# Design review: a nanobody against a Siminovitchia WYL domain-containing protein

Target sequence: MKQVFERAAMSKGNVEIIYMSSNRQFTKRIIKVLSISNTVIQAYCYQKHSFRTFKIENVLSASPVPSIKSGSLR

Starting nanobody (VHH): QVKLQESGGGLVQPGGSLRLSCASSVPILRGSAVGWYRQAPGKQRELVAGITSSGSTYYADSVKGRFTISRDDAKNTVFLQMNSLTTEDTAVYYCNAEFLLGGGIYDYWGQGTQVTVSS

Predicted starting complex, target first:
Amino acid sequence: MKQVFERAAMSKGNVEIIYMSSNRQFTKRIIKVLSISNTVIQAYCYQKHSFRTFKIENVLSASPVPSIKSGSLR
Amino acid sequence: QVKLQESGGGLVQPGGSLRLSCASSVPILRGSAVGWYRQAPGKQRELVAGITSSGSTYYADSVKGRFTISRDDAKNTVFLQMNSLTTEDTAVYYCNAEFLLGGGIYDYWGQGTQVTVSS
Repeated sequence: MKQVFERAAMSKGNVEIIYMSSNRQFTKRIIKVLSISNTVIQAYCYQKHSFRTFKIENVLSASPVPSIKSGSLR
Repeated sequence: QVKLQESGGGLVQPGGSLRLSCASSVPILRGSAVGWYRQAPGKQRELVAGITSSGSTYYADSVKGRFTISRDDAKNTVFLQMNSLTTEDTAVYYCNAEFLLGGGIYDYWGQGTQVTVSS
């Protein structure tokens, strides 16, 4: 799972995640990964239109996705 | 208690520049993710730019190439340099910092600074 985020951070790519939020609800997010540490991912969240920090331990699944914007399909 | 304070707003002519600052009274911006947001009257608040703890940046398409976000961790301050301003940039600008503390993610907002672009 962490390798998906590491590759996405290097390529400035998008990842679809299933994420458990602090209120224990599961949400599907598409995020543009900007950085990853041992504990968190810092990213733009397309659903919330905001810059967010995600705990890696709360990520239930992760899949790379094509860019959402048409100009980044190269 | 943690507080974020924006400054540097004001009135500027189209094509002009402003530099916004976001400072904290305690040294929590080191290691945080910081975003600048703006809200025009009657509109939803929108992310303008973000900077990670490692210095990676994100820009909304509407400001890319005109705005630059940066951080000075020694001064516990994040900046937004805004160039080539247009009337569409008129809004209240807010900073937000997110950080991991004790296993939880916490976020703090400033009170906002007004930017008005008018001839």

The target is a WYL domain-containing protein from Siminovitchia, possibly just one domain of it. All structures and binding effects described here are computed, not measured. Numbering runs sequentially along each chain and follows no antibody scheme.

The starting binder lies across the target's strands. A33 in its CDR1 and Y37 and L47 in its framework gather around target F51. From CDR2, T52, S53, S56 and Y58 cover a patch that includes target L34, Q42 and Y44. From CDR3, E98, G103 and I105 meet target R52, T53 and K55.

Each candidate is built from and compared with the reference, the best design so far. Edits always name binder positions.

## 1. T57V

T57 in CDR2 only grazes target L34. Following T57V, the binder is predicted to bind about as tightly as the starting design, which remains the reference.

Valine brushes target K12 and L34. It has nearly the shape of threonine, and the missing hydroxyl appears to matter little at this peripheral position.

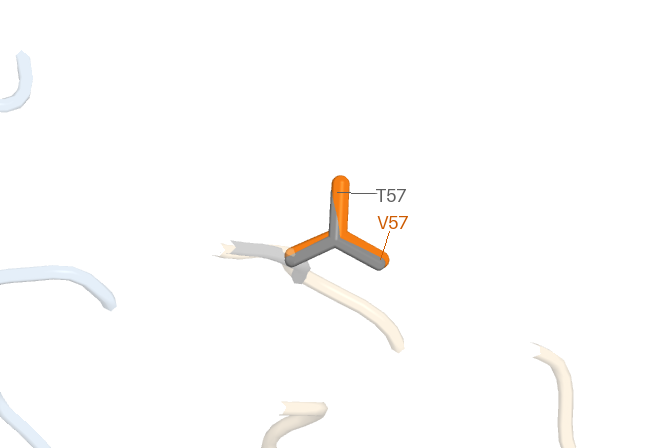
Close-up of T57V, with no target residue near enough to draw; in all close-ups the old side chain is gray, the new one orange and target residues blue. The close-ups each come from a single predicted structure, whose polar contacts are dashed; the text goes by what most predictions agree on, which may be fewer bonds.

## 2. S32A and G103R

S32 in CDR1 makes slight contact with target Q42, while G103 in CDR3 hydrogen-bonds through its backbone to target K55. Versus the reference, the pair binds better in the model, and both edits are carried forward.

Alanine and arginine keep those same contacts, so the interface offers no clear explanation. Replacing glycine might steady CDR3, but neither edit can be credited alone.

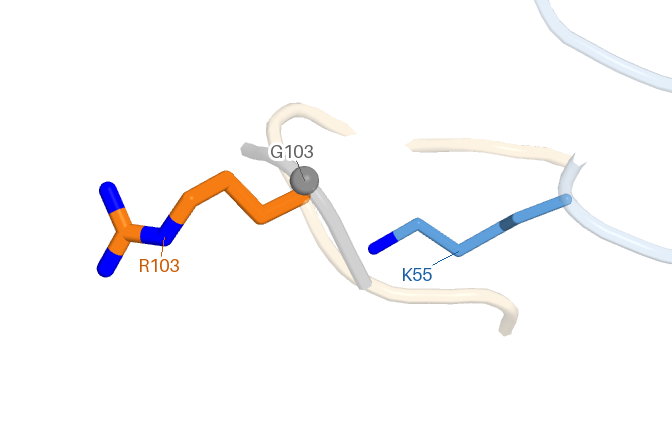
Close-up of G103R with target K55.

## 3. G50S

G50 in CDR2 sits at the edge of contact with target F51. Relative to the reference, predicted binding deteriorates with G50S, and the edit is dropped.

The model cannot place this candidate reliably. Glycine may leave room for the target's phenyl ring that even a small polar side chain takes away.

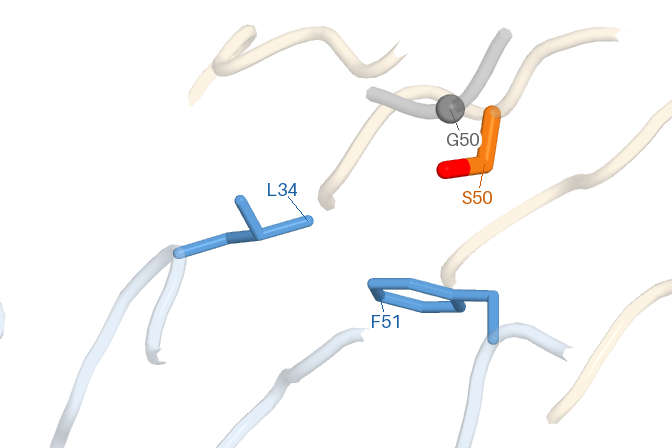
Close-up of G50S with target L34 and F51.

## 4. Y58W and E98K

Y58 in CDR2 rests against target K32 and Y44. E98 in CDR3 forms a salt bridge with target R52 and hydrogen-bonds to the backbone and side chain of target T53. Together, the edits are expected to leave the binder binding far less tightly, and neither is kept.

No trustworthy pose emerges. Lysine would put a positive charge beside target R52, and tryptophan adds bulk. Either could be responsible.

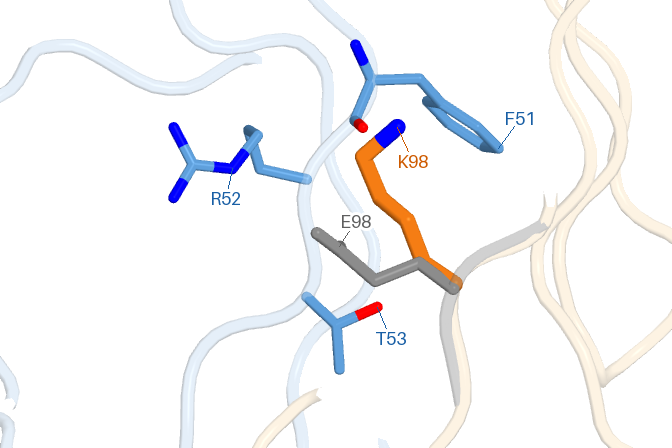
Close-up of E98K with target F51, R52 and T53, with the two designs superimposed.

## 5. I51K and Y58F

I51 in CDR2 hardly touches target F51, and Y58 lies against target K32 and Y44. Following these edits, the binder is predicted to bind less tightly, so the reference stands.

Phenylalanine keeps the tyrosine's contacts and adds target L34, while lysine stays marginal. Elsewhere, binder L47 gains a backbone hydrogen bond with target H49, but binder E98 loses its salt bridge and binder R103 comes near the like charge of target K55. Position 51 usually faces a nanobody's core, where lysine would fit poorly, though the two edits are not separated.

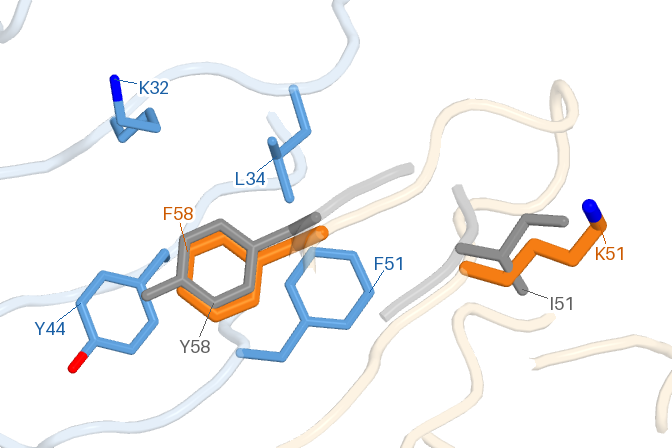
Close-up of Y58F and I51K with target K32, L34, Y44 and F51.

## 6. Y58I

The ring of binder Y58 leans on target K32 and Y44. Versus the reference, Y58I is computed to bind better, and it becomes the new reference.

Isoleucine packs against target L34, Y44 and L73. A compact, branched side chain plausibly suits this hydrophobic cluster better than an aromatic ring. Binder R103 also gains a salt bridge with target E57, while binder L47 loses its packing on target S50 and binder S56 its hydrogen bond to the target L34 backbone.

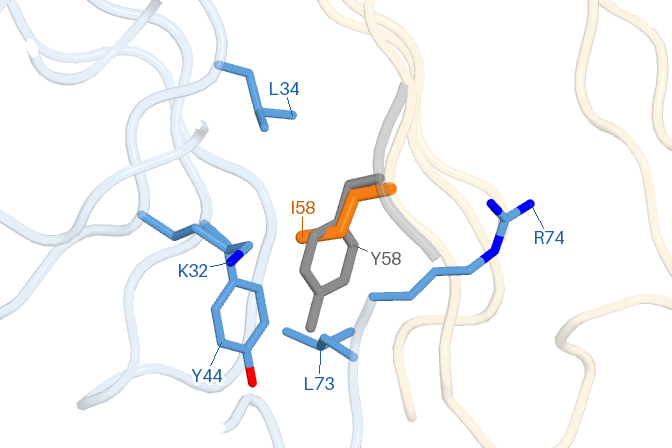
Close-up of Y58I with target K32, L34, Y44, L73 and R74.

## 7. T57S and R103D

Binder T57 now makes a backbone hydrogen bond to target K12. Binder R103 makes one to target K55, alongside its salt bridge with target E57. Relative to the reference, predicted binding is essentially unchanged, and the edits are not adopted.

Both backbone bonds survive. The bridge to target E57 goes, and one forms between binder D61 and target R74, although binder K64 also nears that arginine. Tolerance of a charge reversal suggests that position 103 works mainly through its backbone, unless the changes offset one another.

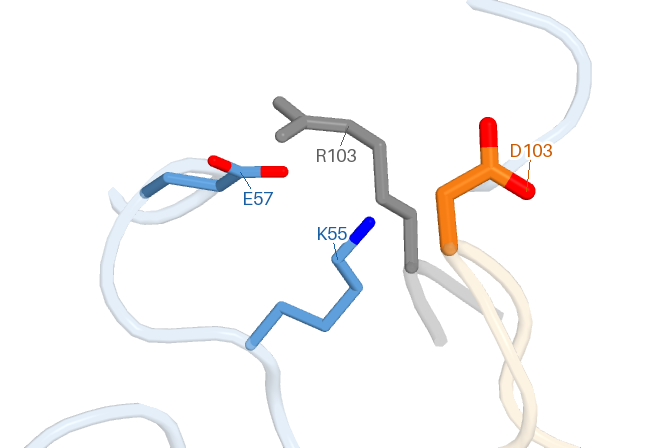
Close-up of R103D with target K55 and E57.

## 8. L100Q

L100 in CDR3 packs against target T39 and V40. In the model, L100Q leaves the binder binding less tightly, and leucine stays.

Glutamine still meets target V40 and hydrogen-bonds to target T39. Binder D61 again bridges to target R74, but binder I58 loses contact with target Y44. The new hydrogen bond probably does not repay the cost of pulling an amide out of water and setting it against valine.

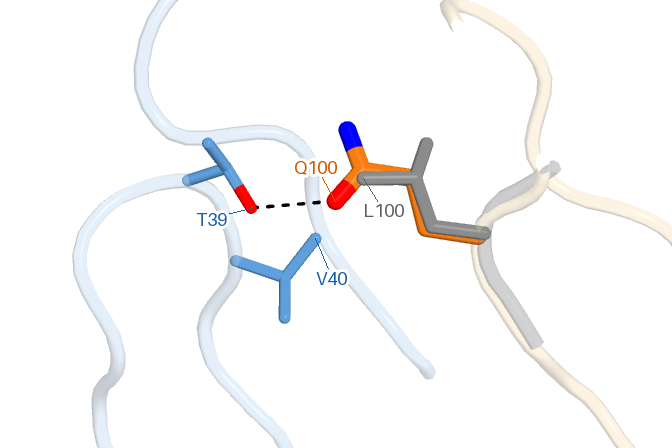
Close-up of L100Q with target T39 and V40.

## 9. V34Y

V34 in CDR1 has only glancing contact with target F51. Following V34Y, the binder is expected to bind less tightly, and the edit is set aside.

Tyrosine is just as marginal, so the contacts do not explain the loss. This position normally points into the nanobody, where a large ring could disturb the support for CDR1.

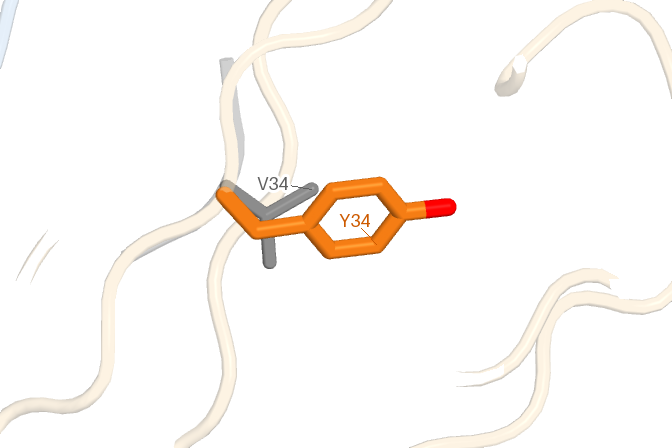
Close-up of V34Y, with no target residue near enough to draw.

## 10. G35Y and S54P

G35 in CDR1 skims target F51, and S54 in CDR2 skims target S35. Versus the reference, this candidate is predicted to bind far worse and is not kept.

The binder adopts a different pose, with tyrosine on target K32, L34 and F51 and proline on target H49. These contacts belong to another arrangement and are not additions to the old one. The ring may not fit the original interface, or proline may distort CDR2.

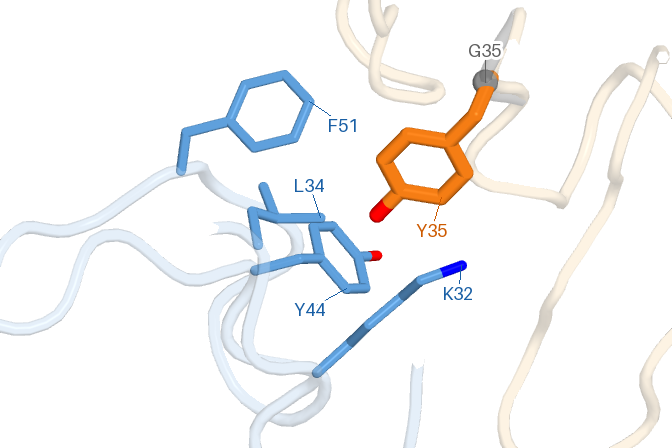
Close-up of G35Y with target K32, L34, Y44 and F51, with the two designs superimposed.

## 11. G50F

Binder G50 lies just within reach of target F51. Relative to the reference, computed binding deteriorates sharply with G50F, so glycine stays.

As with serine, the model finds no dependable pose. A small polar group and a large hydrophobic one both cost predicted binding, the larger much more, which points to a lack of space.

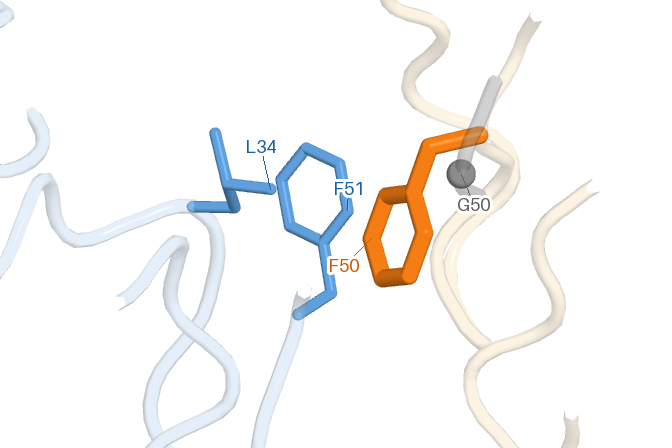
Close-up of G50F with target L34 and F51.

## 12. R103Q

Binder R103 bonds through its backbone to target K55 and pairs with target E57. R103Q is expected to leave the binder binding about as tightly, and the reference keeps arginine.

Glutamine retains the backbone bond and trades the salt bridge for a further hydrogen bond to target K55. With the aspartate result, this suggests that no particular charge is needed here.

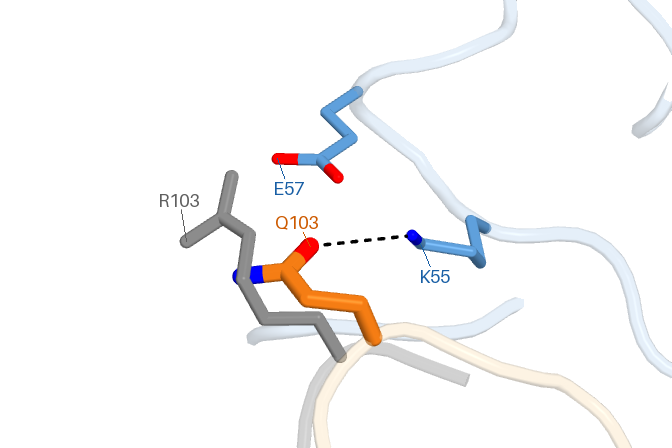
Close-up of R103Q with target K55 and E57.

## 13. I105Y

I105 in CDR3 rests on target T53 and K55. Following I105Y, the binder is predicted to bind less tightly, and isoleucine is retained.

Tyrosine still packs on target T53 and hydrogen-bonds to target Y19 and the backbones of target T53 and K55. However, binder E98 loses a hydrogen bond to target T53, binder L47 leaves target F51, and binder I58 leaves target Y44. The larger side chain seems to win local bonds by unseating the wider interface.

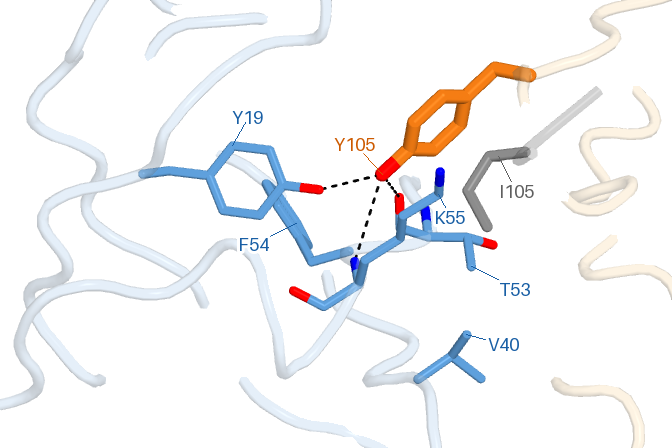
Close-up of I105Y with target Y19, V40, T53, F54 and K55.

## 14. I51L and Y59H

Binder I51 grazes target F51. Y59 in CDR2 now packs against target R74 and shares a backbone-to-backbone hydrogen bond with it. Versus the reference, the pair binds far worse in the model, and both edits are dropped.

Neither new residue holds a steady target contact, and the pose shifts. Some contacts form, including binder W109 on target S50, but binder A33 and T52 lose their packing on target Q42. Loss of the hold on target R74 or repacking beneath CDR2 could each be the cause.

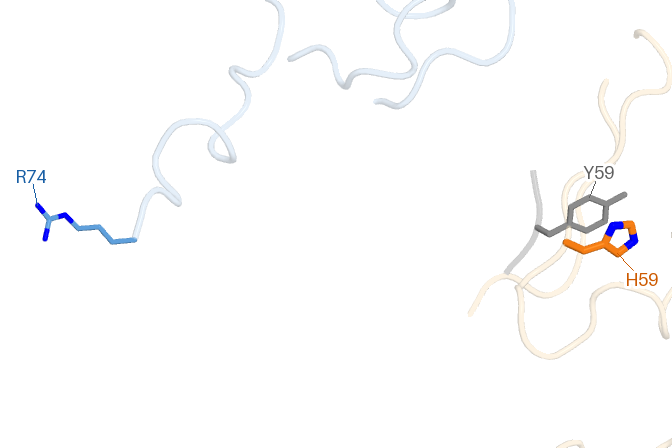
Close-up of Y59H with target R74.

## 15. G35L

Binder G35 makes only faint contact with target F51. Relative to the reference, predicted binding falls steeply with G35L, and the edit is discarded.

Leucine packs on target K32 and F51, but in a different pose, as tyrosine did. With no second edit involved, a bulky side chain here appears sufficient to displace the binder.

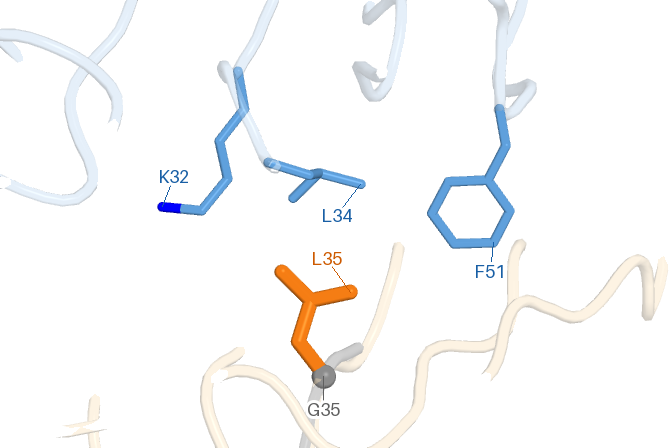
Close-up of G35L with target K32, L34 and F51, with the two designs superimposed.

## 16. G31S

G31 in CDR1 brushes target Q42. In the model, G31S leaves the binder binding about as tightly, so the reference is unchanged.

Serine is equally peripheral, and binder S56 regains its hydrogen bond to the target L34 backbone. This glycine, unlike those at positions 35 and 50, appears to have room to spare.

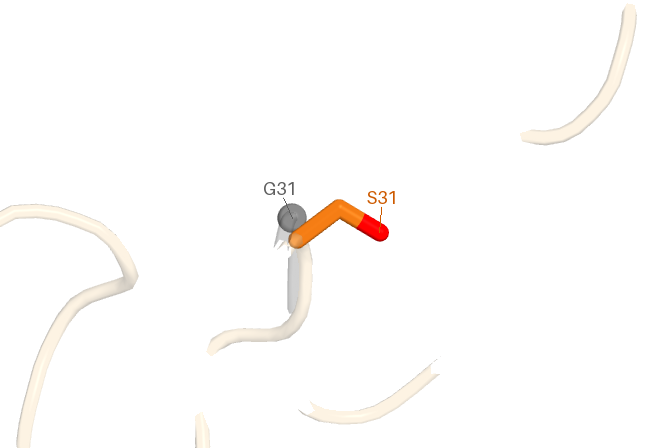
Close-up of G31S, with no target residue near enough to draw.

## 17. T52A

T52 in CDR2 packs against target L34, S35, Q42 and F51. Following T52A, the binder is predicted to bind far more tightly, and this candidate becomes the reference.

Alanine touches only target L34 and Q42, while binder G31 gains a backbone hydrogen bond to target Q42. Binder K64 lies near the like charge of target R74, as in several earlier candidates. Threonine may have crowded the site or buried its hydroxyl without a partner, whereas a methyl group could let the loops settle.

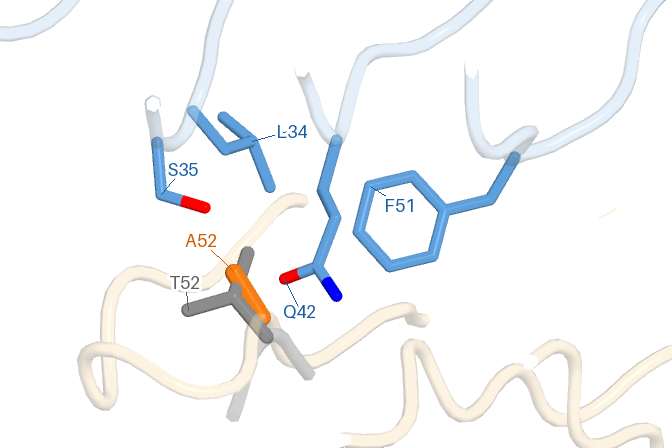
Close-up of T52A with target L34, S35, Q42 and F51.

## 18. G31T and E98N

Binder G31 now bonds through its backbone to target Q42, and binder E98 holds target R52 and T53. Versus the reference, the pair is computed to bind worse, and neither edit is kept.

The pose changes: threonine's backbone bonds to target H49, and asparagine packs and hydrogen-bonds with target K32 and Y46. Removing the glutamate's charge may release the original pose, though threonine could also contribute.

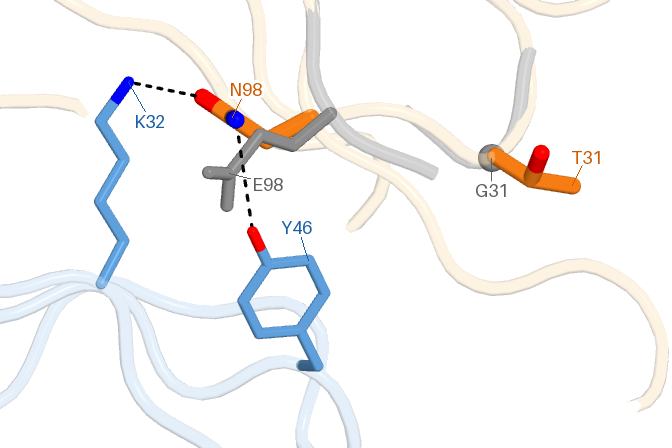
Close-up of E98N and G31T with target K32 and Y46, with the two designs superimposed.

## 19. A32I

Binder A32 is in light contact with target Q42. Relative to the reference, predicted binding weakens with A32I, and alanine stays.

Isoleucine makes no firmer contact. Binder D61 gains packing on target R74, while binder L100 loses it on target T39. The added bulk may nudge CDR3, but the contacts give no firm explanation.

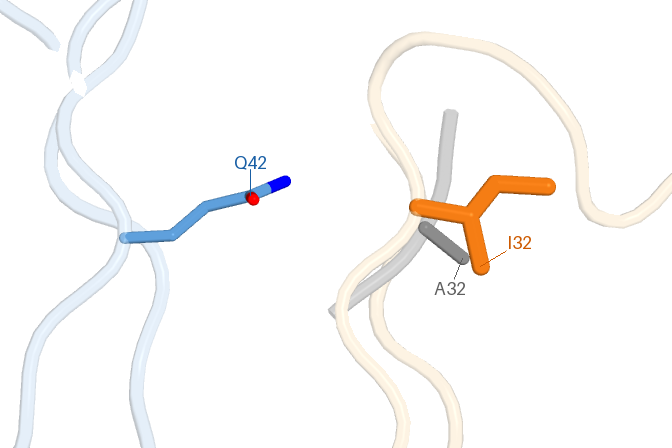
Close-up of A32I with target Q42.

## The best design and what the target wants

Candidate 17 is the best overall. It carries S32A, T52A, Y58I and G103R, has a confidently modelled interface, and is predicted to bind far better than the starting design.

Final sequence: QVKLQESGGGLVQPGGSLRLSCASSVPILRGAAVGWYRQAPGKQRELVAGIASSGSTIYADSVKGRFTISRDDAKNTVFLQMNSLTTEDTAVYYCNAEFLLGRGIYDYWGQGTQVTVSS

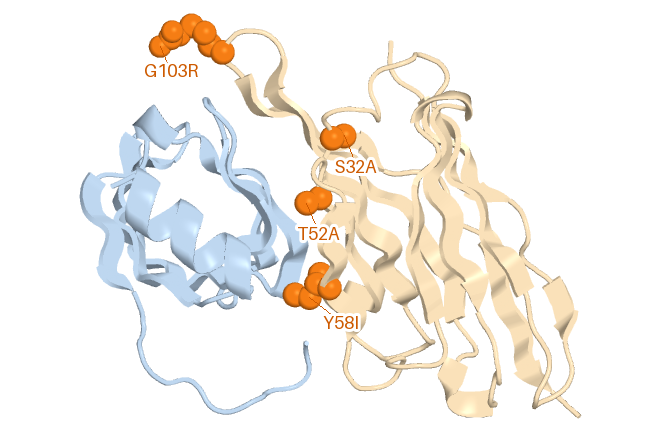
The whole final complex, with the target pale blue, the binder pale orange and the side chains that differ from the start as orange spheres.

The predictions favor a close fit around target L34, Q42 and F51. That means glycine at binder positions 35 and 50 and alanine at 52, with small residues at 32 and valine at 34. Binder A33, Y37, L47 and S53 also carry this part of the interface, though they go untested.

Around that center, the predictions favor aliphatic side chains: isoleucine at binder 58 against target K32, L34, Y44 and L73, leucine at 100 against target T39 and V40, and isoleucine at 105 against target T53 and K55.

Binder E98, paired with target R52 and T53, and binder Y59, against target R74, look worth preserving, as does binder I51. The evidence is weaker here because each changes only alongside another edit. Binder positions 57 and 103 make backbone hydrogen bonds and tolerate the alternatives tried.

The main things to avoid are added bulk near target F51 and new hydrogen bonds that come at the expense of packing. On this surface, the largest predicted gain comes from making a side chain smaller.